# Mutating a minibinder against a thioredoxin fold protein

The target was a thioredoxin fold domain-containing protein from Gammaproteobacteria.

Target sequence: MQGALLLSLLLVAPSLFGETPGRDTYIFSVPFSSNLQSDGGLAGDSRIPMILMFSADDCPYCVVMESDHLVPLLRNSEYDGLVLIRKIHLGDTEKIVGFSGEKMTSAGVGSSYGVWLTPTLLFLDRKGVEIQQRIIGLGVRDFVNGEIDESIMAAIEVLSE

Starting binder sequence: DKVYNVKLTKEERREYQQEIEKFAEKRGLLPMTEKELDKFAKEMKKRIRKKFGKDEEKFKKVMSYFQKKVKDMREIIREAAQ

Predicted starting complex, target first:
């Protein structure tokens, strides 16, 4: 009997289940920003908002926000090209480039926004101006994905005006 | 009671988060232990009653939202303590 049908089935099966890597299989964490001006420019060039997550060491709520809400958002192709997501770590001592091009600590960025709690999500335009209501802490698990989605879509609307 | 919808409007969430921010400005941290969470919950319930208590429907909604948040925080704290 011809083995061609079996070879066709084998070729299809490997392709469907593992040999075609997708973008979402490589995303395990929210990328850090070392240059908020450059990241703001990337978002602004596409007229999309930037989500900036403030994080810290020994922050179980930060782990949940990132792993259960933001990483899945990054892996979801429906959001491709709709939002840029970055994090900074309040405890980091290395300076980063702020939205105005000045070198500053992550704690300095936090102070400039009045951010004292982690996690906090800011919804920003290219210049770091807050264009939607921030999310402080984790919110309620059942609703936080919806709150993030609403803020992204409203921010896109503001930026498209 | 299953009657309440804990999802807040944007304005309700803004007012609620203002009270969280006032707490953070004085304390600096979200609770990391169950004892800290109980103190946080007690203080925030007082703030929610003061801020929203004159509108009973809004007060019930914000309080239910907050109580659900405290439940979520407690689960996270317990998992982190393992």
């Amino acid at each position: 009997m011809q083995g061609a049908l079996l070879l066709s089935l084998l070729l299809v099966a490997p392709s469907l289940f593992g040999e075609t890597p997708g973008r979402d299989t490589y995303i395990f964490s929210v990328p850090f920003s070392s240059n908020l001006q450059s990241d703001g420019g990337l978002a602004g060039d596409s007229r999309i908002p930037m989500i900036l997550m403030f994080s810290a060491d020994d922050c179980p709520y930060c782990v949940v926000m990132e792993s259960d809400h933001l990483v899945p958002l990054l892996r979801n192709s429906e959001y491709d090209g709709l939002v840029l997501i970055r994090k900074i770590h309040l405890g980091d001592t290395e300076k980063i480039v702020g939205f105005s091009g000045e070198k500053m600590t992550s704690a300095g960025v936090g102070s400039s926004y009045g951010v004292w709690l982690t996690p906090t999500l800011l919804f920003l335009d290219r210049k770091g101006v807050e264009i939607q209501q921030r999310i402080i802490g984790l919110g309620v698990r059942d609703f936080v994905n919806g709150e993030i989605d609403e803020s992204i879509m409203a921010a896109i609307e503001v930026l498209s005006e | 009671d299953k009657v309440y919808n804990v999802k807040l409007t944007k304005e309700e969430r803004r007012e609620y988060q203002q009270e969280i921010e006032k707490f953070a400005e004085k304390r600096g941290l979200l609770p990391m232990t169950e004892k800290e969470l109980d103190k946080f919950a007690k203080e925030m319930k007082k703030r929610i009653r003061k801020k929203f208590g004159k509108d009973e429907e809004k007060f019930k909604k914000v309080m239910s939202y907050f109580q659900k948040k405290v439940k979520d925080m407690r689960e996270i704290i317990r998992e982190a303590a393992q």

All structures and binding outcomes here were predicted, and none was tested experimentally.

## A24G and F40Y

The binder mutations A24G and F40Y were predicted to strengthen binding, and this design became the baseline. In helix 2, A24 had rested against the target's W116 and L117, which glycine only grazed. Position 40, in helix 3, made no lasting target contact as either residue. Binder K69 newly met target G139, but the contacts did not clearly explain the gain.

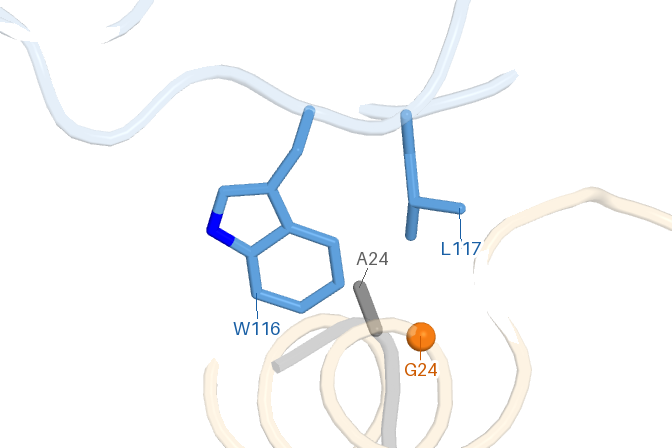
A24G beside target W116 and L117, with the old side chain gray, the new residue orange and the target blue. Throughout, dashed lines are the polar contacts of just the one model drawn; the discussion ignores those that don't recur across predictions.

## K22G and D72E

K22G with D72E came out far behind in the prediction. Position 22 lay off the interface, though glycine may have destabilized helix 2. In helix 4, E72 kept aspartate's hydrogen bond to the target's R141 backbone, but the longer side chain approached target D142, suggesting charge repulsion.

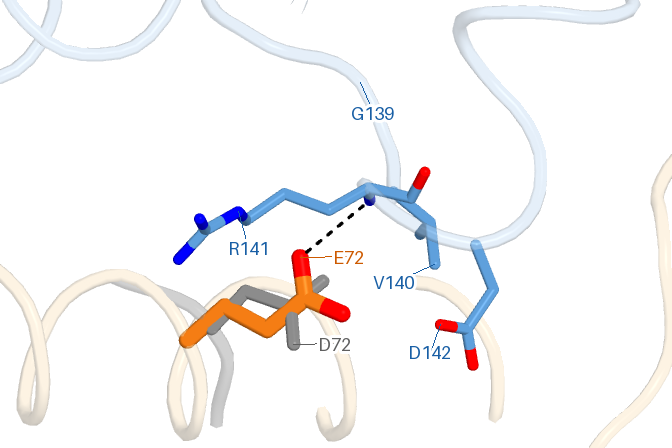
D72E beside target V140, R141 and D142.

## E21F and G24M

The calculation strongly disfavored E21F with G24M, both in helix 2, and found no reliable bound arrangement. Binder E21 had formed a salt bridge with target R134 and leaned on I136. Phenylalanine could not supply that charge, while methionine may have been awkward to fit near target W116 and L117.

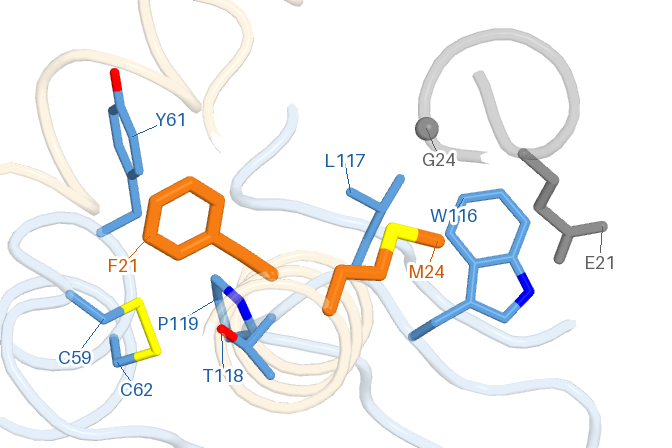
E21F and G24M superimposed on the earlier design's pose, near target Y61, W116 and L117.

## K68L and K69M

K68L and K69M came out ahead in the prediction and joined the baseline. In helix 4, L68 gave up lysine's salt bridge to target D142 but stayed against V140, and M69 kept the contact with target G139. Nonpolar side chains plausibly suited these uncharged loop residues better. Binder Y65 also gained a hydrogen bond to the target's V140 backbone, and binder R13 a salt bridge to target E147.

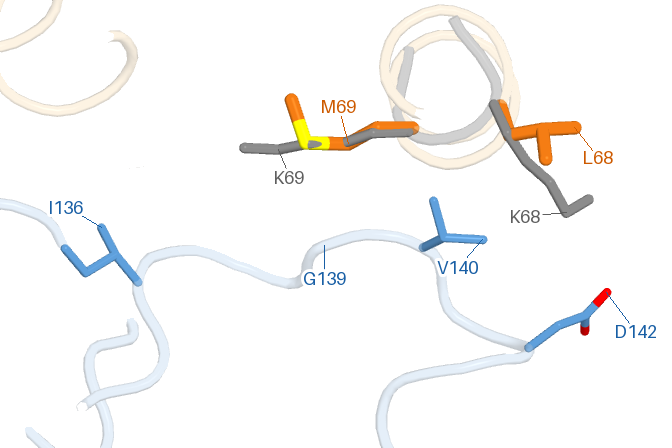
K68L and K69M beside target G139, V140 and D142.

## Q17M and M73I

Together, Q17M and M73I were predicted to weaken binding greatly. From helix 2, Q17 had hydrogen-bonded to the target backbone at R134 and I136. Methionine lay against target I135 and I136 but lacked the amide for those bonds, a likely cost. In helix 4, I73 still touched target Y61.

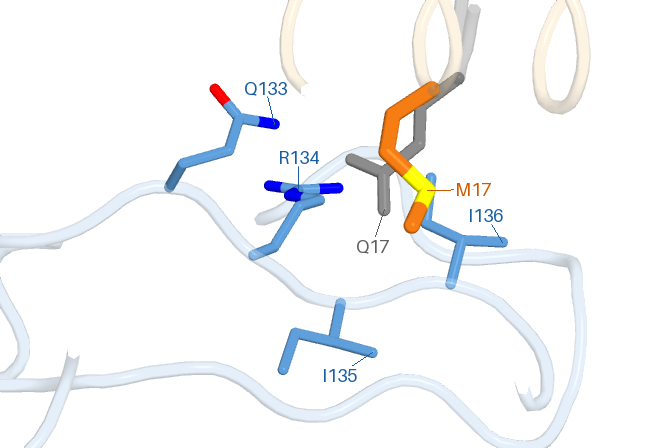
Q17M beside target R134, I135 and I136.

## K10R and E25Q

Predicted binding was essentially unchanged by K10R and E25Q, so the baseline stayed. Both helix 2 mutations preserved their contacts: R10 hydrogen-bonded to target Q132, and Q25 rested on target W116, where a negative charge seemed unnecessary.

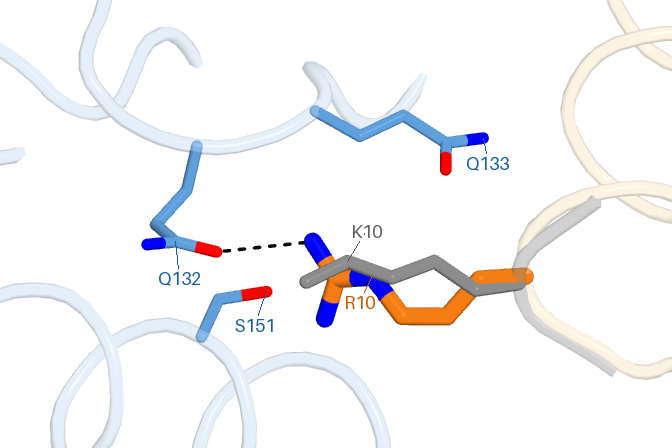
K10R beside target Q132 and Q133.

## K10F and R13E

The design with K10F and R13E fell far behind in the prediction. F10 traded the hydrogen bond to target Q132 for contact with Q133. Also in helix 2, R13E replaced a salt bridge to target E147 with two neighboring negative charges, probably the larger penalty.

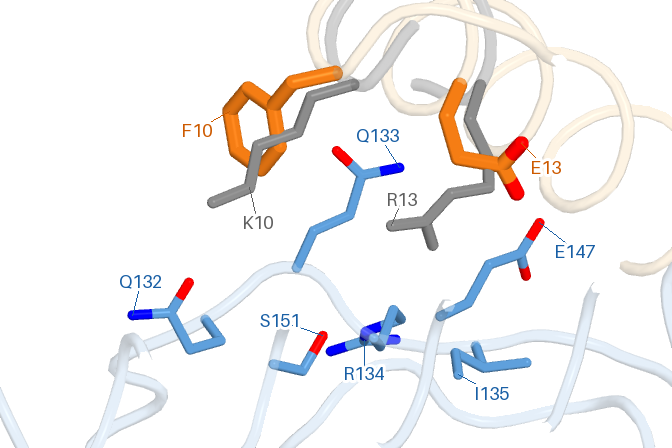
K10F and R13E beside target Q132, Q133 and E147.

## K7F and Y65L

K7F with Y65L was heavily disfavored by the calculation. The binder's loop residue 7 still touched target F143 but lost its salt bridge to E150. In helix 4, L65 remained against target V140 and F143 but had no hydroxyl to bond with the V140 backbone. Either polar loss may have mattered.

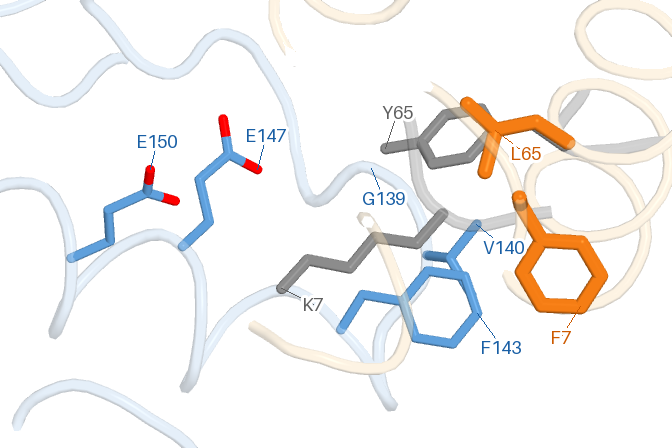
K7F and Y65L beside target V140, F143 and E150.

## R13Y and E21W

Weaker binding was predicted for R13Y with E21W. Y13 settled on target Q133, giving up the E147 salt bridge. W21 kept contact with target I136 and added W116 and a hydrogen bond to the G114 backbone. These additions apparently could not offset the losses, which included binder Q17's bond to target R134.

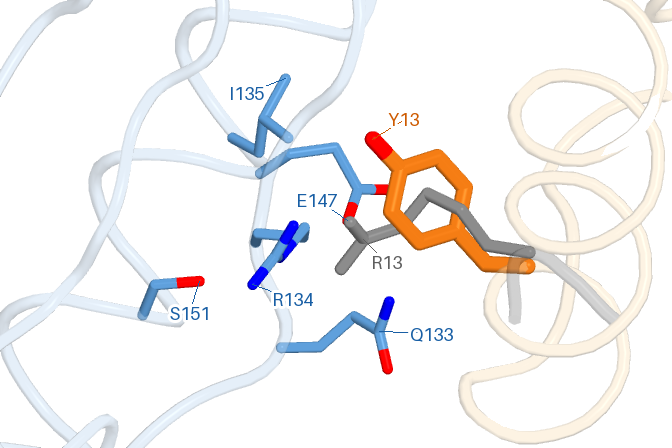
R13Y beside target Q133 and E147.

## G24Y and I76L

G24Y and I76L came out behind in the prediction. Tyrosine reached target L117 more fully than glycine had, but binder E25 left target W116 and binder Y65 lost its bond to target V140. In helix 4, L76 touched target P60, Y61 and V64, as isoleucine had. Either change in shape may have shifted the binder.

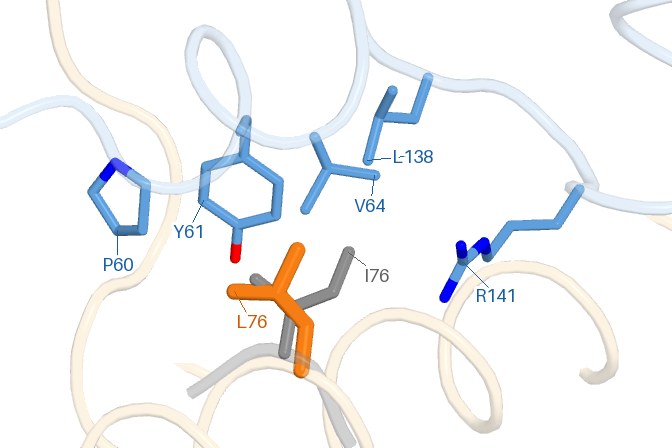
I76L beside target P60, Y61 and V64.

## Q17I and P31I

The calculation disfavored Q17I with P31I. I17 touched target Q133 but could not reproduce glutamine's bonds to the target backbone. In the binder's loop, the P31 backbone had hydrogen-bonded to target Y61, whereas I31 made no lasting contact and neighboring L30 also left Y61. Proline's rigidity may have held that loop in place.

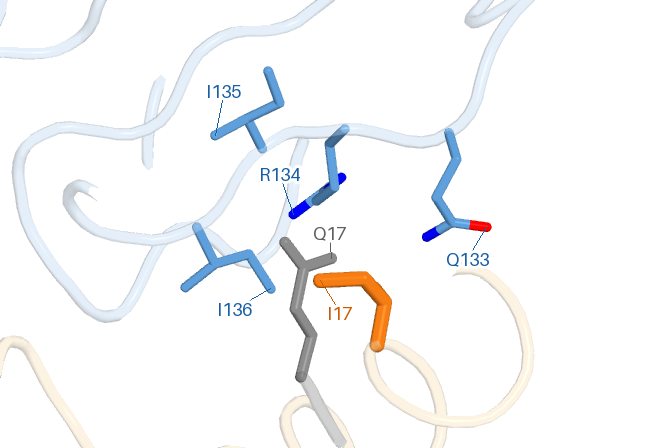
Q17I beside target Q133, R134 and I136.

## R13E and Y65L

Combining R13E and Y65L was predicted to weaken binding sharply. E13 again faced the like charge of target E147, and L65 again lacked the bond to target V140. Binder K7 also lost target F143 and E150. Each mutation had now fared poorly with different partners, although neither had been tested alone.

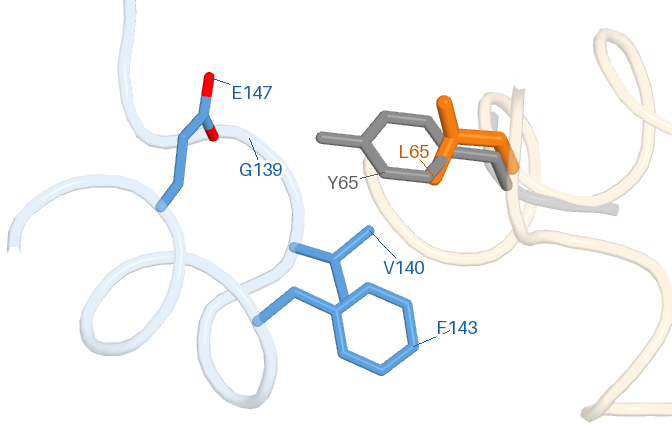
Y65L beside target V140 and F143.

## Q17Y, L30G and D72G

Q17Y, L30G and D72G left the design far behind in the prediction. Y17 lay against target Q133, I135 and I136 without glutamine's hydrogen bonds. Glycine at loop position 30 gave up contact with target Y61 and L117, and G72 lost its hold on target R141. Stripping several anchors at once probably explained the drop.

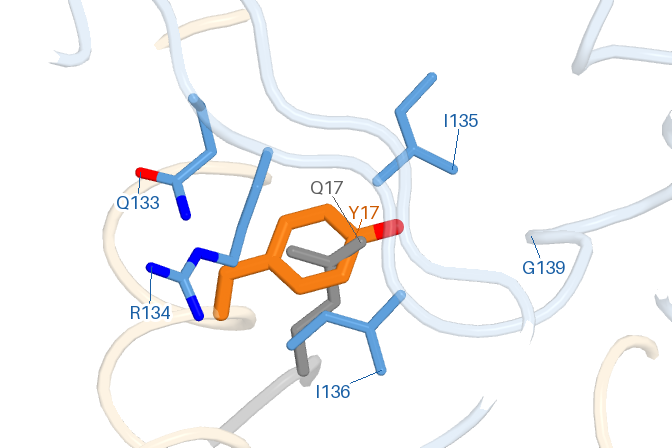
Q17Y beside target Q133, I135 and I136.

## K10R, Y16F and L29H

K10R, Y16F and L29H were favored by the calculation and entered the baseline. R10 kept the bond to target Q132 and added one from its own backbone to Q133, which binder R13 now also engaged. Position 16, in helix 2, stayed off the interface, and loop position 29 still only brushed target L117. The richer hydrogen bonding may have helped, but K10R had changed little alongside E25Q and could not take sole credit.

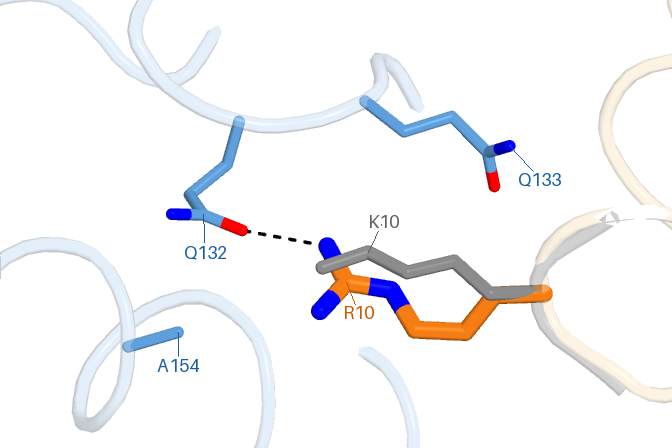
K10R beside target Q132, Q133 and A154.

## V6I and R10I

V6I with R10I came out about level in the prediction and was not kept. In helix 1, I6 touched target F143 as valine had. I10 exchanged its hydrogen bonds for contact with target Q133 and E150, while binder R13 bonded to target S151, perhaps compensating.

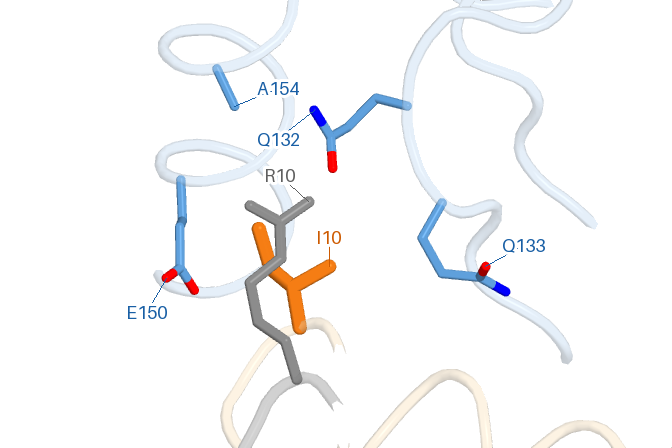
R10I beside target Q132, Q133 and E150.

## V3N and I76V

The calculation showed no clear preference for V3N with I76V, so the baseline held. In helix 1, N3 lost valine's contact with target F143, which seemed dispensable. The smaller V76, branched near the backbone like isoleucine, still reached target P60, Y61 and V64.

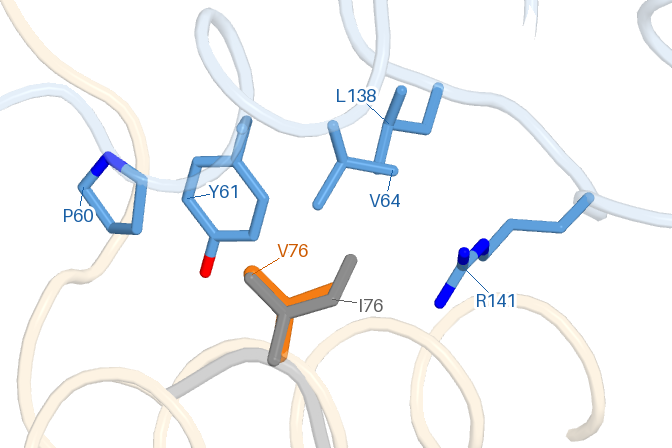
I76V beside target P60, Y61 and V64.

## I20S, H29L and I76L

Much weaker binding was predicted for I20S, H29L and I76L, and the binder could not be placed reliably. I20 had only skimmed target L117 and I136, but may have supported helix 2 as serine could not. H29L restored the starting residue, and I76L had appeared in an earlier disfavored design. Without dependable contacts, the cause remained unclear.

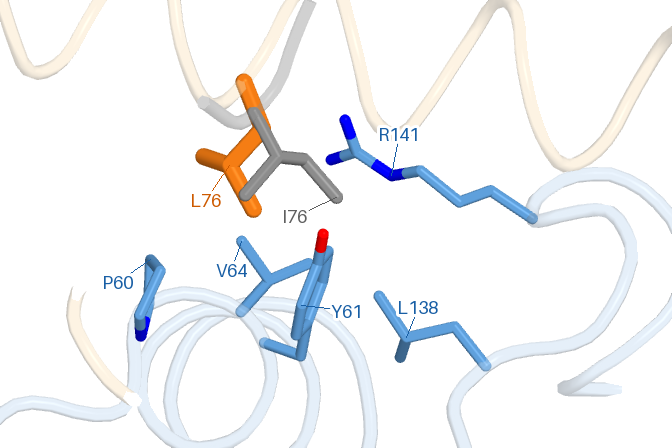
I76L superimposed on the earlier design's pose, near target P60, Y61 and V64.

## The resulting design

The best design carried K10R, Y16F, A24G, L29H, F40Y, K68L and K69M. It came out far ahead of the start in the prediction, with a confidently modelled interface.

Final binder sequence: DKVYNVKLTREERREFQQEIEKFGEKRGHLPMTEKELDKYAKEMKKRIRKKFGKDEEKFKKVMSYFQLMVKDMREIIREAAQ

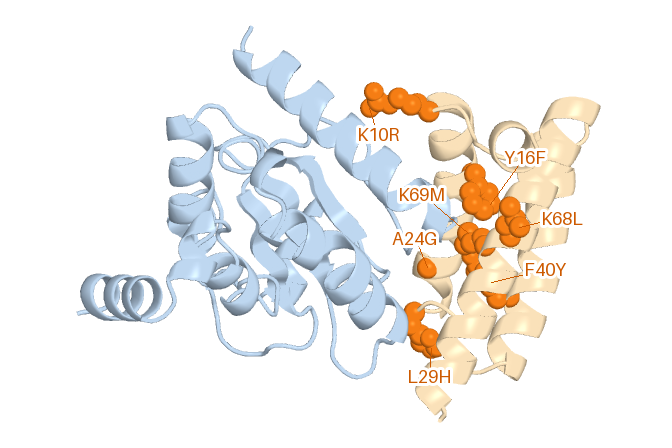
The final complex, with the target pale blue, the binder pale orange and the mutated side chains as orange spheres.

## What this target wanted from a binder

The predictions favored specific polar partners on binder helix 2: a positive charge at 13 for target E147, glutamine at 17 for the target's R134 and I136 backbone, and glutamate at 21 near target R134. On helix 4, they favored Y65 and the short acid D72, bonding to the target backbone at V140 and R141.

Nonpolar side chains were favored at binder 68 and 69, against target V140 and G139. The target's P60, Y61 and V64 patch suited isoleucine or valine at binder 76, with binder L30 and P31 also holding Y61. Binder positions 3, 6, 10 and 25 appeared more tolerant.

Because mutations always came in groups, these preferences remained inferences. The calculation disfavored designs that put acids beside target E147 or D142, traded the hydrogen bonds of binder 17 or 65 for hydrophobic contact, or gave the binder a bulky residue at 24 or leucine at 76.